# Designing a helical minibinder against a Nocardioides DUF1801 protein

A protein surface rich in charged side chains poses a chemical problem, because water already suits those groups well. A binder that covers them must replace the interactions they lose, and it must also fit the uncharged atoms between them. The site considered here, on a DUF1801 domain-containing protein from Nocardioides, is such a surface: a helical segment and neighboring loops that mix acidic, basic and nonpolar residues.

Target sequence, which may be one domain of the protein: MSPYTSVDEYVASFPTHVQIELQELRRAVRAAVPIAGERLRRGLPTFTTDGTDFLSVGVGEGHLRLEPLPRRADAELTDAMADFVEDDGLQLPLKKTPYALVGRVAARLATEAGAAPLH

The binder is a 90-residue minibinder with three helices.

Starting sequence: SEEDEEFLAEIEAMSREELIELERELEEKIRKTKRRLRKLRRKLANSLADPDADDEDIEHEIMLIDAQERRLARLRRRLRMVRRVLRERA

Predicted starting complex, target first:
Amino acid sequence: MSPYTSVDEYVASFPTHVQIELQELRRAVRAAVPIAGERLRRGLPTFTTDGTDFLSVGVGEGHLRLEPLPRRADAELTDAMADFVEDDGLQLPLKKTPYALVGRVAARLATEAGAAPLH
Amino acid sequence: SEEDEEFLAEIEAMSREELIELERELEEKIRKTKRRLRKLRRKLANSLADPDADDEDIEHEIMLIDAQERRLARLRRRLRMVRRVLRERA
Repeated sequence: MSPYTSVDEYVASFPTHVQIELQELRRAVRAAVPIAGERLRRGLPTFTTDGTDFLSVGVGEGHLRLEPLPRRADAELTDAMADFVEDDGLQLPLKKTPYALVGRVAARLATEAGAAPLH
Repeated sequence: SEEDEEFLAEIEAMSREELIELERELEEKIRKTKRRLRKLRRKLANSLADPDADDEDIEHEIMLIDAQERRLARLRRRLRMVRRVLRERA
């Protein structure tokens, strides 16, 4: 069975404009972490590396929610995230989703989970 | 800094209406950043009072506060620059 049936079903449950943004987010993460897998964890799309969860995605009112924040981001990445930080996650506006930032955050989280991102 | 010099060049090319709009945007971002800082400082204070708090969690909370403080300082500098340009054109 394709591993995409449950994440794909999650995505399909939203209006078209949200589905587009979720697919763009998935693309940005996979570009930054090509070895990333996907699964549902606690009902949310969750990216994995070697079976270890490193990034979960949710949908909120007008935003996508990414958790957790990297614990060891350098000052540049931490400053880039600063506009979007809420508690222990990022809230990214749907209309202006910063996909380059998503890729950088995903790469850092994958590294913290024990995987090497591309140079 | 180089980023501040670039920002000054950008705002010197803006119309009065664009500058007023940017001033309001910067004021709103400052208010939001101050609210985030209050929440983060309260969370850190609670973590420091909790004997079970993990040192890595405390370090993480400090990192978030530092980033918001750097952002606040940058926003305040930019607001002063915008207000100066507006006064020079009045």

All structures and outcomes here are computed, with no measured affinities behind them. Each step alters the best design so far and is judged against it. At the outset this is the starting design, which has no reliably predicted position on the target.

## Step 1: L64N and A67R

With L64N and A67R together, the binder ranks lower than the starting design. Both changes put polar side chains in place of nonpolar ones on helix 3. Neither design docks convincingly, so there are no dependable contacts to explain the result or divide it between the changes.

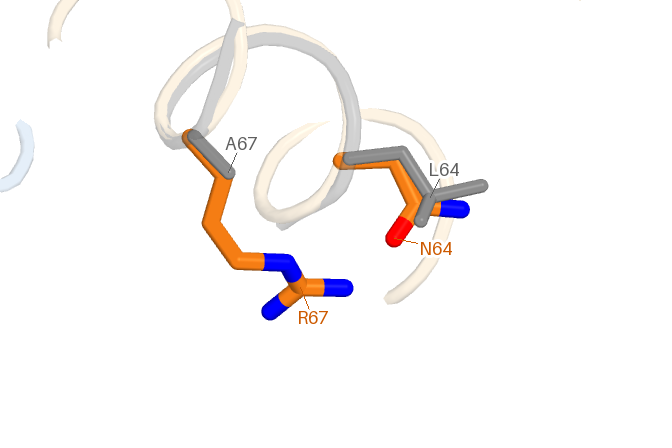
Binder changes A67R and L64N, with the old binder laid onto the new pose, old side chains gray and new ones orange; target residues, blue in these close-ups, are too distant to be drawn. Throughout, dashed lines are the polar contacts of just the one model drawn; only those that persist from model to model count as bonds in the text.

## Step 2: Q68K

The predicted effect of Q68K is negative. Lysine adds a positive charge to helix 3 where glutamine was neutral. The binder's placement remains uncertain, so no particular target residue can be held responsible.

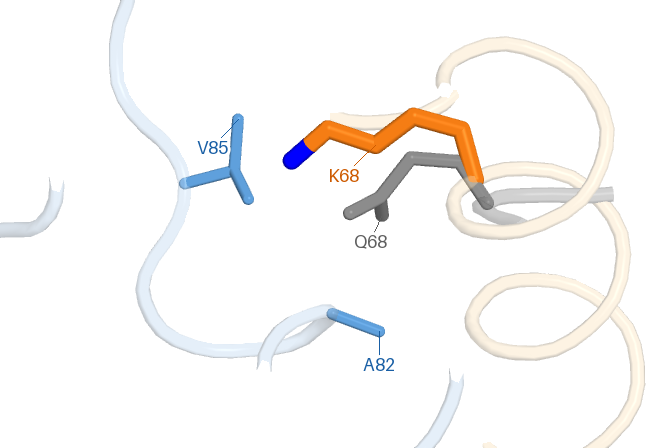
Binder change Q68K with target A82 and V85.

## Step 3: R36A

R36A also ranks lower than the starting design. It trims a long, positively charged side chain on helix 2 to a methyl group. Alanine generally suits a helix, but no trustworthy complex emerges, and the cause of the decline is unresolved.

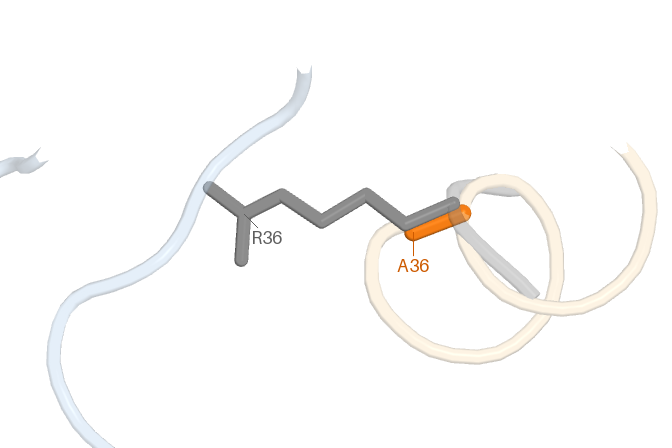
Binder change R36A, with the old binder laid onto the new pose and no target residue near enough to draw.

## Step 4: R36A and P51G

Pairing R36A with P51G gives a binder predicted to bind more weakly than the starting design. The second change swaps a rigid proline for a flexible glycine in a binder loop. It does not rescue R36A, and there is still no settled interface to interpret.

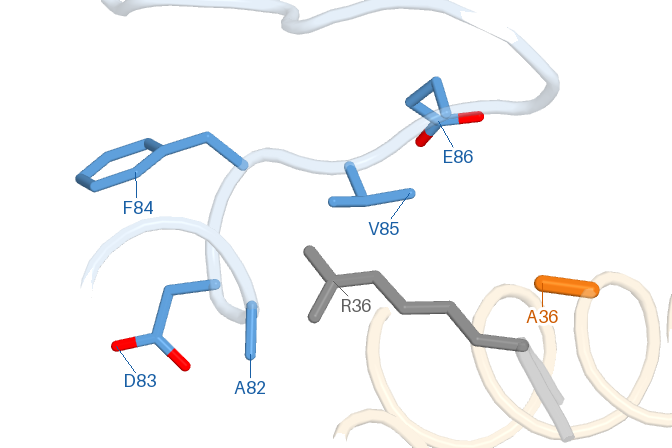
Binder change R36A with target A82, D83, F84, V85 and E86.

## Step 5: A67L

A67L is predicted to stabilize the complex. The binder, which had no dependable placement with alanine, now docks with its helix 3 leucine against target T78, M81, A82 and V85.

These residues form a largely nonpolar patch along the target helix and just beyond its end. Leucine probably reaches far enough to cover the patch and shield it from water, which alanine is too short to do. Arginine at this position, tried alongside L64N in step 1, gave no such docking. A67L is carried forward in the new best design so far.

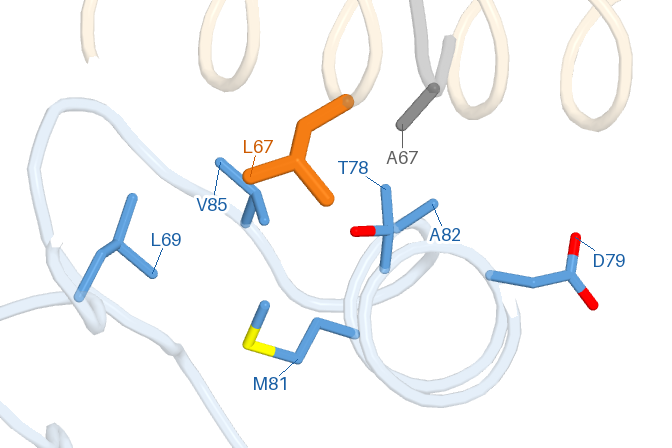
Binder change A67L with target L69, T78, D79, M81, A82 and V85.

## Step 6: E59A

E59A leaves the predicted binding essentially unchanged. The glutamate on helix 3 forms a salt bridge with target R72, whereas alanine simply rests against that arginine. The ion pair appears to be worth little here, perhaps because water competes well for both charges. The design keeps E59.

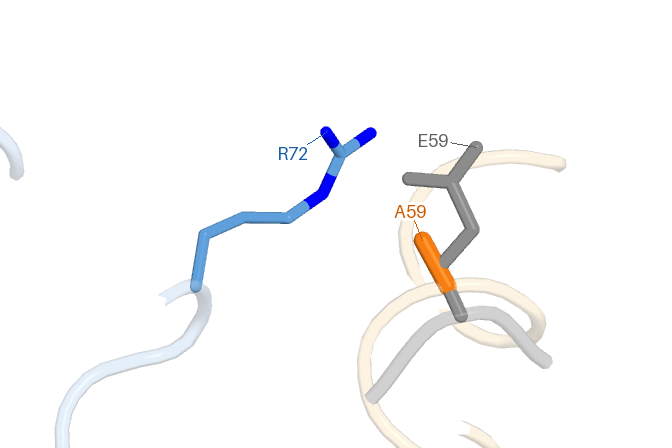
Binder change E59A with target R72.

## Step 7: M63F

With M63F, predicted affinity increases greatly. Methionine, one helical turn from binder L67, lies against target loop residues R71, R72 and A73. Phenylalanine keeps these contacts and also reaches target T78 and M81.

The broad, rigid ring thus spans the loop and the helix, and it probably joins L67 in one continuous nonpolar contact. Even arginines can accommodate such a neighbor, since their charged tips sit on hydrocarbon stems. Elsewhere, binder K32 gains a salt bridge with target E86, and binder R71 settles against target V85. M63F is retained alongside A67L.

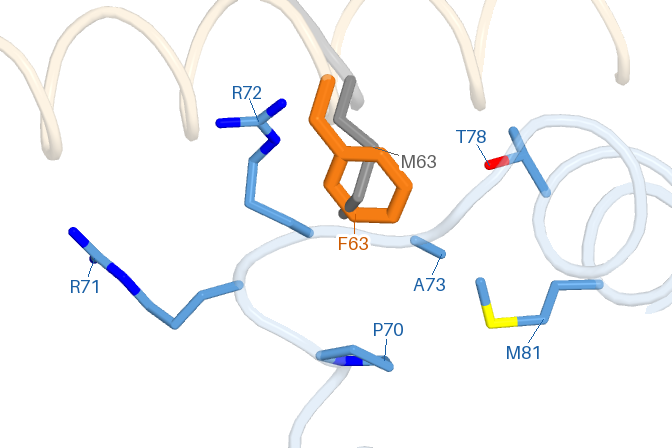
Binder change M63F with target P70, R71, R72, A73, T78 and M81.

## Step 8: R71Y

The binder change R71Y is predicted to destabilize the complex severely. The arginine on helix 3 donates hydrogen bonds to the target backbone at A82, D83 and V85, lies against V85 and forms a salt bridge with E86. Backbone carbonyls at the end of a helix lack their usual partners and readily accept such donors.

Tyrosine touches target V85 and E86 but makes none of these polar interactions. Binder K32 also loses its bridge to E86, and binder L67 loses target A82, although binder R70 picks up contact there. A plausible reading is that the bulky ring cannot satisfy the target backbone and disturbs the neighboring fit. The arginine stays.

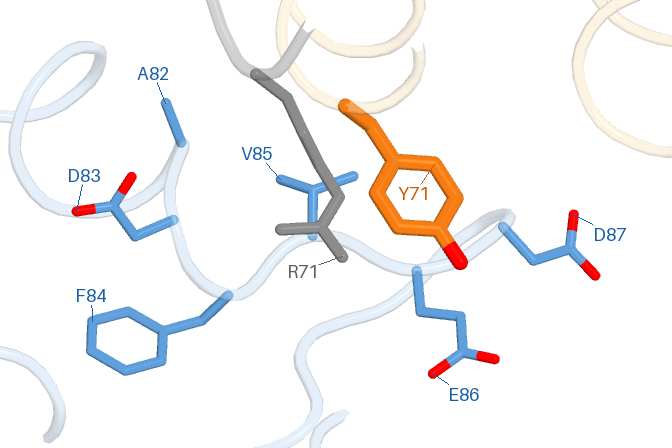
Binder change R71Y with target A82, D83, F84, V85, E86 and D87.

## Step 9: K32V and R70A

When K32V and R70A are combined, predicted affinity decreases. Binder K32, on helix 2, bridges to target E86 and D87, while valine makes no lasting contact. Binder R70, on helix 3, lies on target T78 and pairs with D79, while alanine only grazes A82.

Binder R74 takes up a salt bridge with D79, but binder L67 slips off A82. Removing long, basic side chains from an acidic surface is a likely cause of the decline, though the share of each change is unknown. Neither is kept.

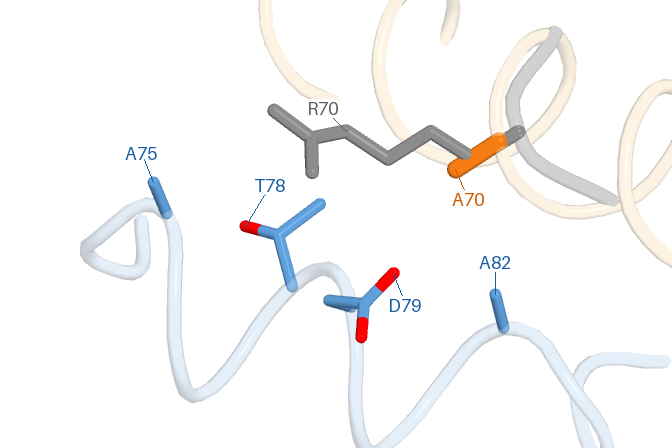
Binder change R70A with target A75, T78, D79 and A82.

## Step 10: E56D and R74F

The variant carrying E56D and R74F is predicted to bind more tightly. The two sites flank the F63 and L67 region of helix 3. Binder E56 only brushes target R71, but D56 forms salt bridges with target R71 and R72 and a backbone hydrogen bond with R72. Aspartate has the same charge on a shorter side chain, which may hold the carboxylate in a better place for this loop.

At position 74, phenylalanine preserves arginine's packing against target D83 and gives up the salt bridge to it. Binder K29 also gains a bridge to target E86. The new contacts make D56 a tempting explanation, but neither change is tested alone. Both join the best design so far.

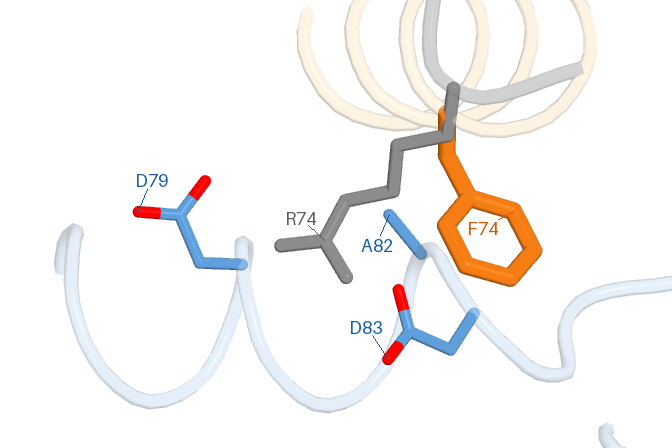
Binder change R74F with target D79, A82 and D83.

## Step 11: E12R and E59Q

E12R with E59Q ranks about level with the best design so far. Position 12, on helix 1, has no persistent target contact with either charge. In this design binder E59 only leans on target R72, and glutamine, of similar shape, does likewise. The interface is little altered, and neither change is adopted.

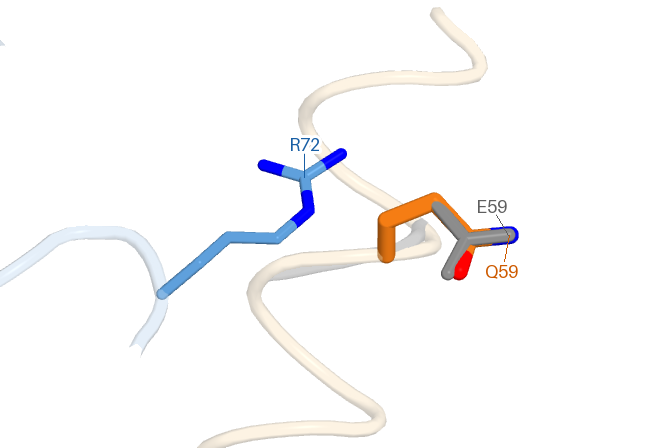
Binder change E59Q with target R72.

## Step 12: K29Y and R70Q

For K29Y and R70Q together, the predicted effect is strongly negative. Tyrosine on helix 2 replaces the lysine's salt bridge to target E86 with a glancing contact. Glutamine at binder position 70 makes a hydrogen bond to target D79 in place of a salt bridge, and its packing moves from T78 and D79 to A82.

The disturbance spreads. Binder K32 and R36 lose their contacts with target D87, and binder R71 loses its hydrogen bond to the A82 backbone, while binder Q68 gains one to the D87 backbone. As in step 9, withdrawing a pair of positive charges probably loosens the hold on the acidic residues, but the two changes cannot be judged separately. Both are discarded.

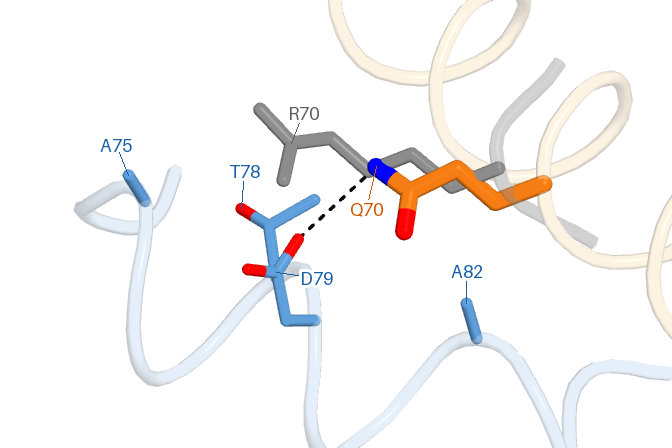
Binder change R70Q with target A75, T78, D79 and A82.

## Step 13: E59Q

On its own, E59Q has no appreciable predicted effect. Glutamine rests against target R72 just as glutamate does. Together with the alanine in step 6, this suggests that position 59 does not need its charge, despite having an arginine beside it. E59 remains.

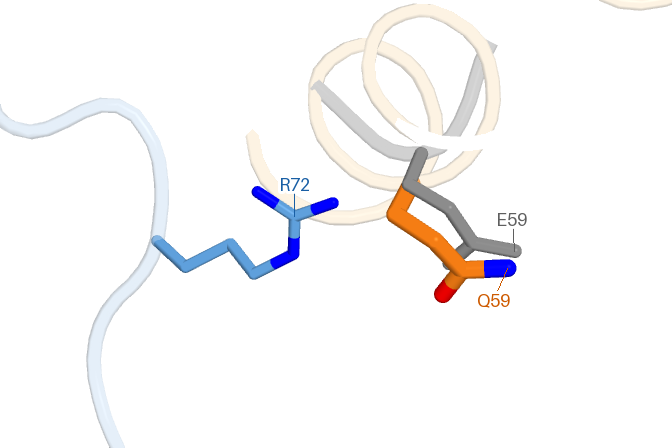
Binder change E59Q with target R72.

## Step 14: F63Q

The F63Q variant is predicted to bind far more weakly. Phenylalanine covers target R71, R72, A73, T78 and M81, and with glutamine the binder no longer has a reliable placement at all.

Glutamine is close in length to methionine, which did support docking, so polarity is a likely culprit. An amide is costly to bury without hydrogen-bonding partners. The predicted order of phenylalanine, then methionine, then glutamine points to a site that rewards a large nonpolar surface. F63 is kept.

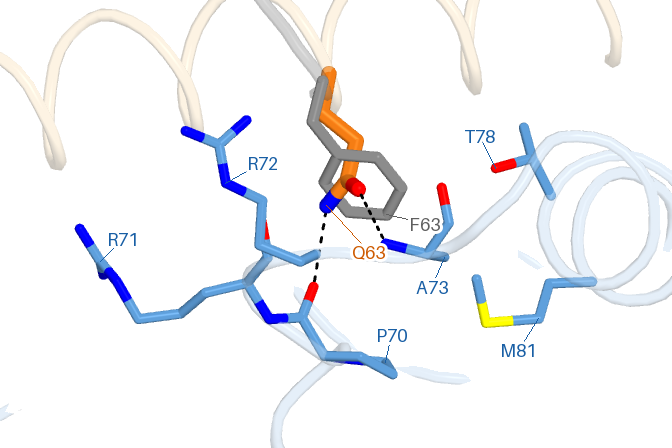
Binder change F63Q with target P70, R71, R72, A73, T78 and M81.

## Step 15: E59V and L64E

With E59V and L64E, the design ranks much lower. Beforehand, binder E59 lies against target R72 and binder L64 lightly touches target L69. Afterward, the docking is too uncertain to assign contacts.

Position 59 has tolerated other substitutions, so suspicion falls on L64E, which puts a negative charge near a target leucine and the acidic D87 and D88. However, valine branches close to the backbone and suits helices less well than alanine or glutamine, so it may contribute. The pair is not carried forward.

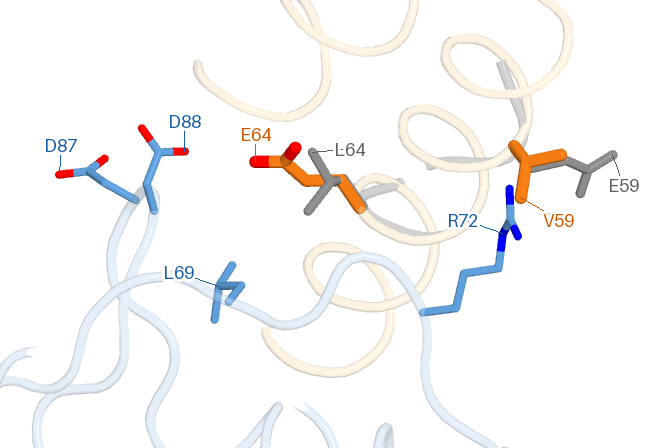
Binder changes E59V and L64E, with the variant laid onto the earlier design's pose, beside target L69, R72, D87 and D88.

## Step 16: L64F

Predicted affinity decreases sharply with L64F. Phenylalanine packs against target L69 more fully than leucine does, but the binder shifts on the target. Binder F63 loses target M81, binder L67 loses target L69, and binder K32 loses its salt bridge with target E86.

The ring may act as a wedge, improving its own contact at the expense of more valuable ones. The aromatic substitution that helps at position 63 therefore does not transfer to its neighbor, and L64 stays.

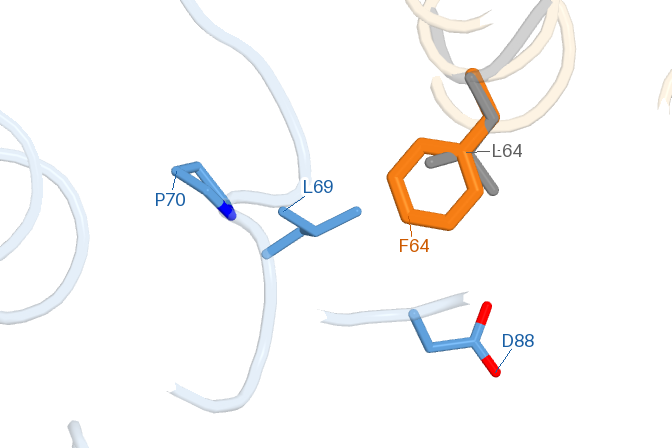
Binder change L64F with target L69, P70 and D88.

## Step 17: R71N

The binder change R71N leaves predicted affinity about the same. Asparagine retains the arginine's hydrogen bond to the target A82 backbone and its packing on V85, but drops the backbone bonds to D83 and V85 and the salt bridge with E86. Binder K32 loses its bridges to target E86 and D87, and binder R70 no longer packs against D79. Binder Q68 gains a hydrogen bond to the target D87 backbone.

The contacts do not fully explain why so many losses cost so little. They do refine step 8, since lost charge alone is unlikely to account for the tyrosine result. Arginine and asparagine both reach the A82 backbone, and neither has a bulky ring. With no predicted gain, the arginine is retained.

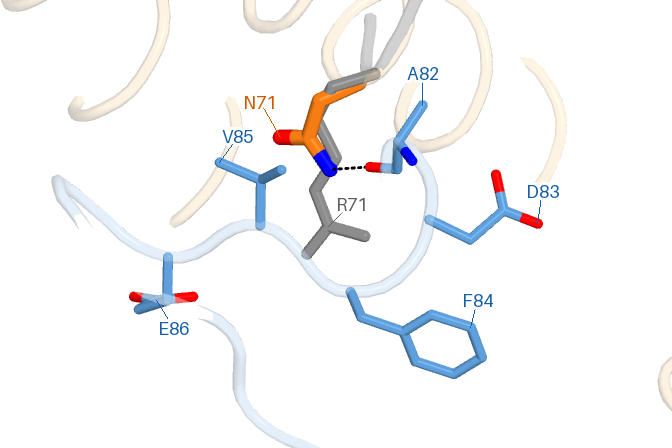
Binder change R71N with target A82, D83, F84, V85 and E86.

## The resulting design: A67L, M63F, E56D and R74F

The best design overall is the one from step 10. It ranks far higher than the starting design and has a confidently predicted interface.

Final sequence: SEEDEEFLAEIEAMSREELIELERELEEKIRKTKRRLRKLRRKLANSLADPDADDDDIEHEIFLIDLQERRLAFLRRRLRMVRRVLRERA

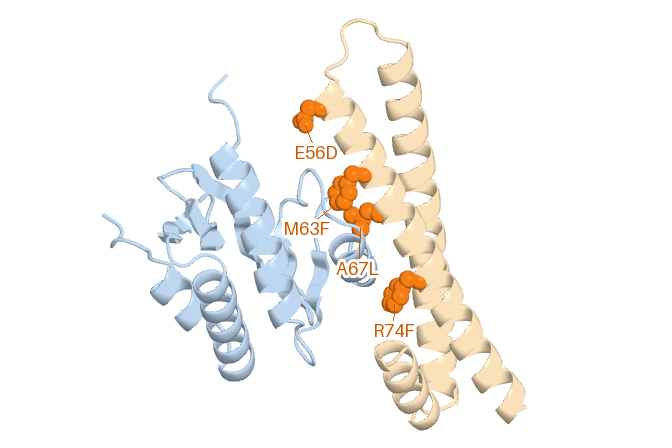
The final complex, with the target pale blue, the binder pale orange and side chains that differ from the start shown as orange spheres.

## What this target wants from a binder

The predictions favor a nonpolar center on binder helix 3. Position 63 does best with phenylalanine, spanning the target's R71 to A73 loop and T78 and M81. Position 67 favors leucine, covering target L69, T78, M81, A82 and V85. These are the two gains traced to single changes.

Around that center, the predictions favor complementary charge. Binder D56 and D57 meet the target's basic loop, where binder H60 also bonds to the backbone of target R71, and binder E6 pairs with target K96. Binder K29 and K32 face target E86, with K32 and R36 also reaching D87, and binder R70 pairs with D79. Support for these polar residues at the docked interface comes from paired changes or modelled contacts alone, as it does for binder F74 against target D83. Binder position 71 appears to need a hydrogen-bond donor that fits against the target A82 backbone, and either arginine or asparagine serves. Position 59 accepts glutamate, glutamine or alanine.

The predictions argue against glutamine at binder position 63, phenylalanine at 64, tyrosine at 71, and removing basic residues from helix 2 and position 70 together. Leucine is the safest choice at 64, although its polar replacements were tried only alongside other changes. A new contact appears worthwhile only if it leaves F63 and L67 well seated on the target.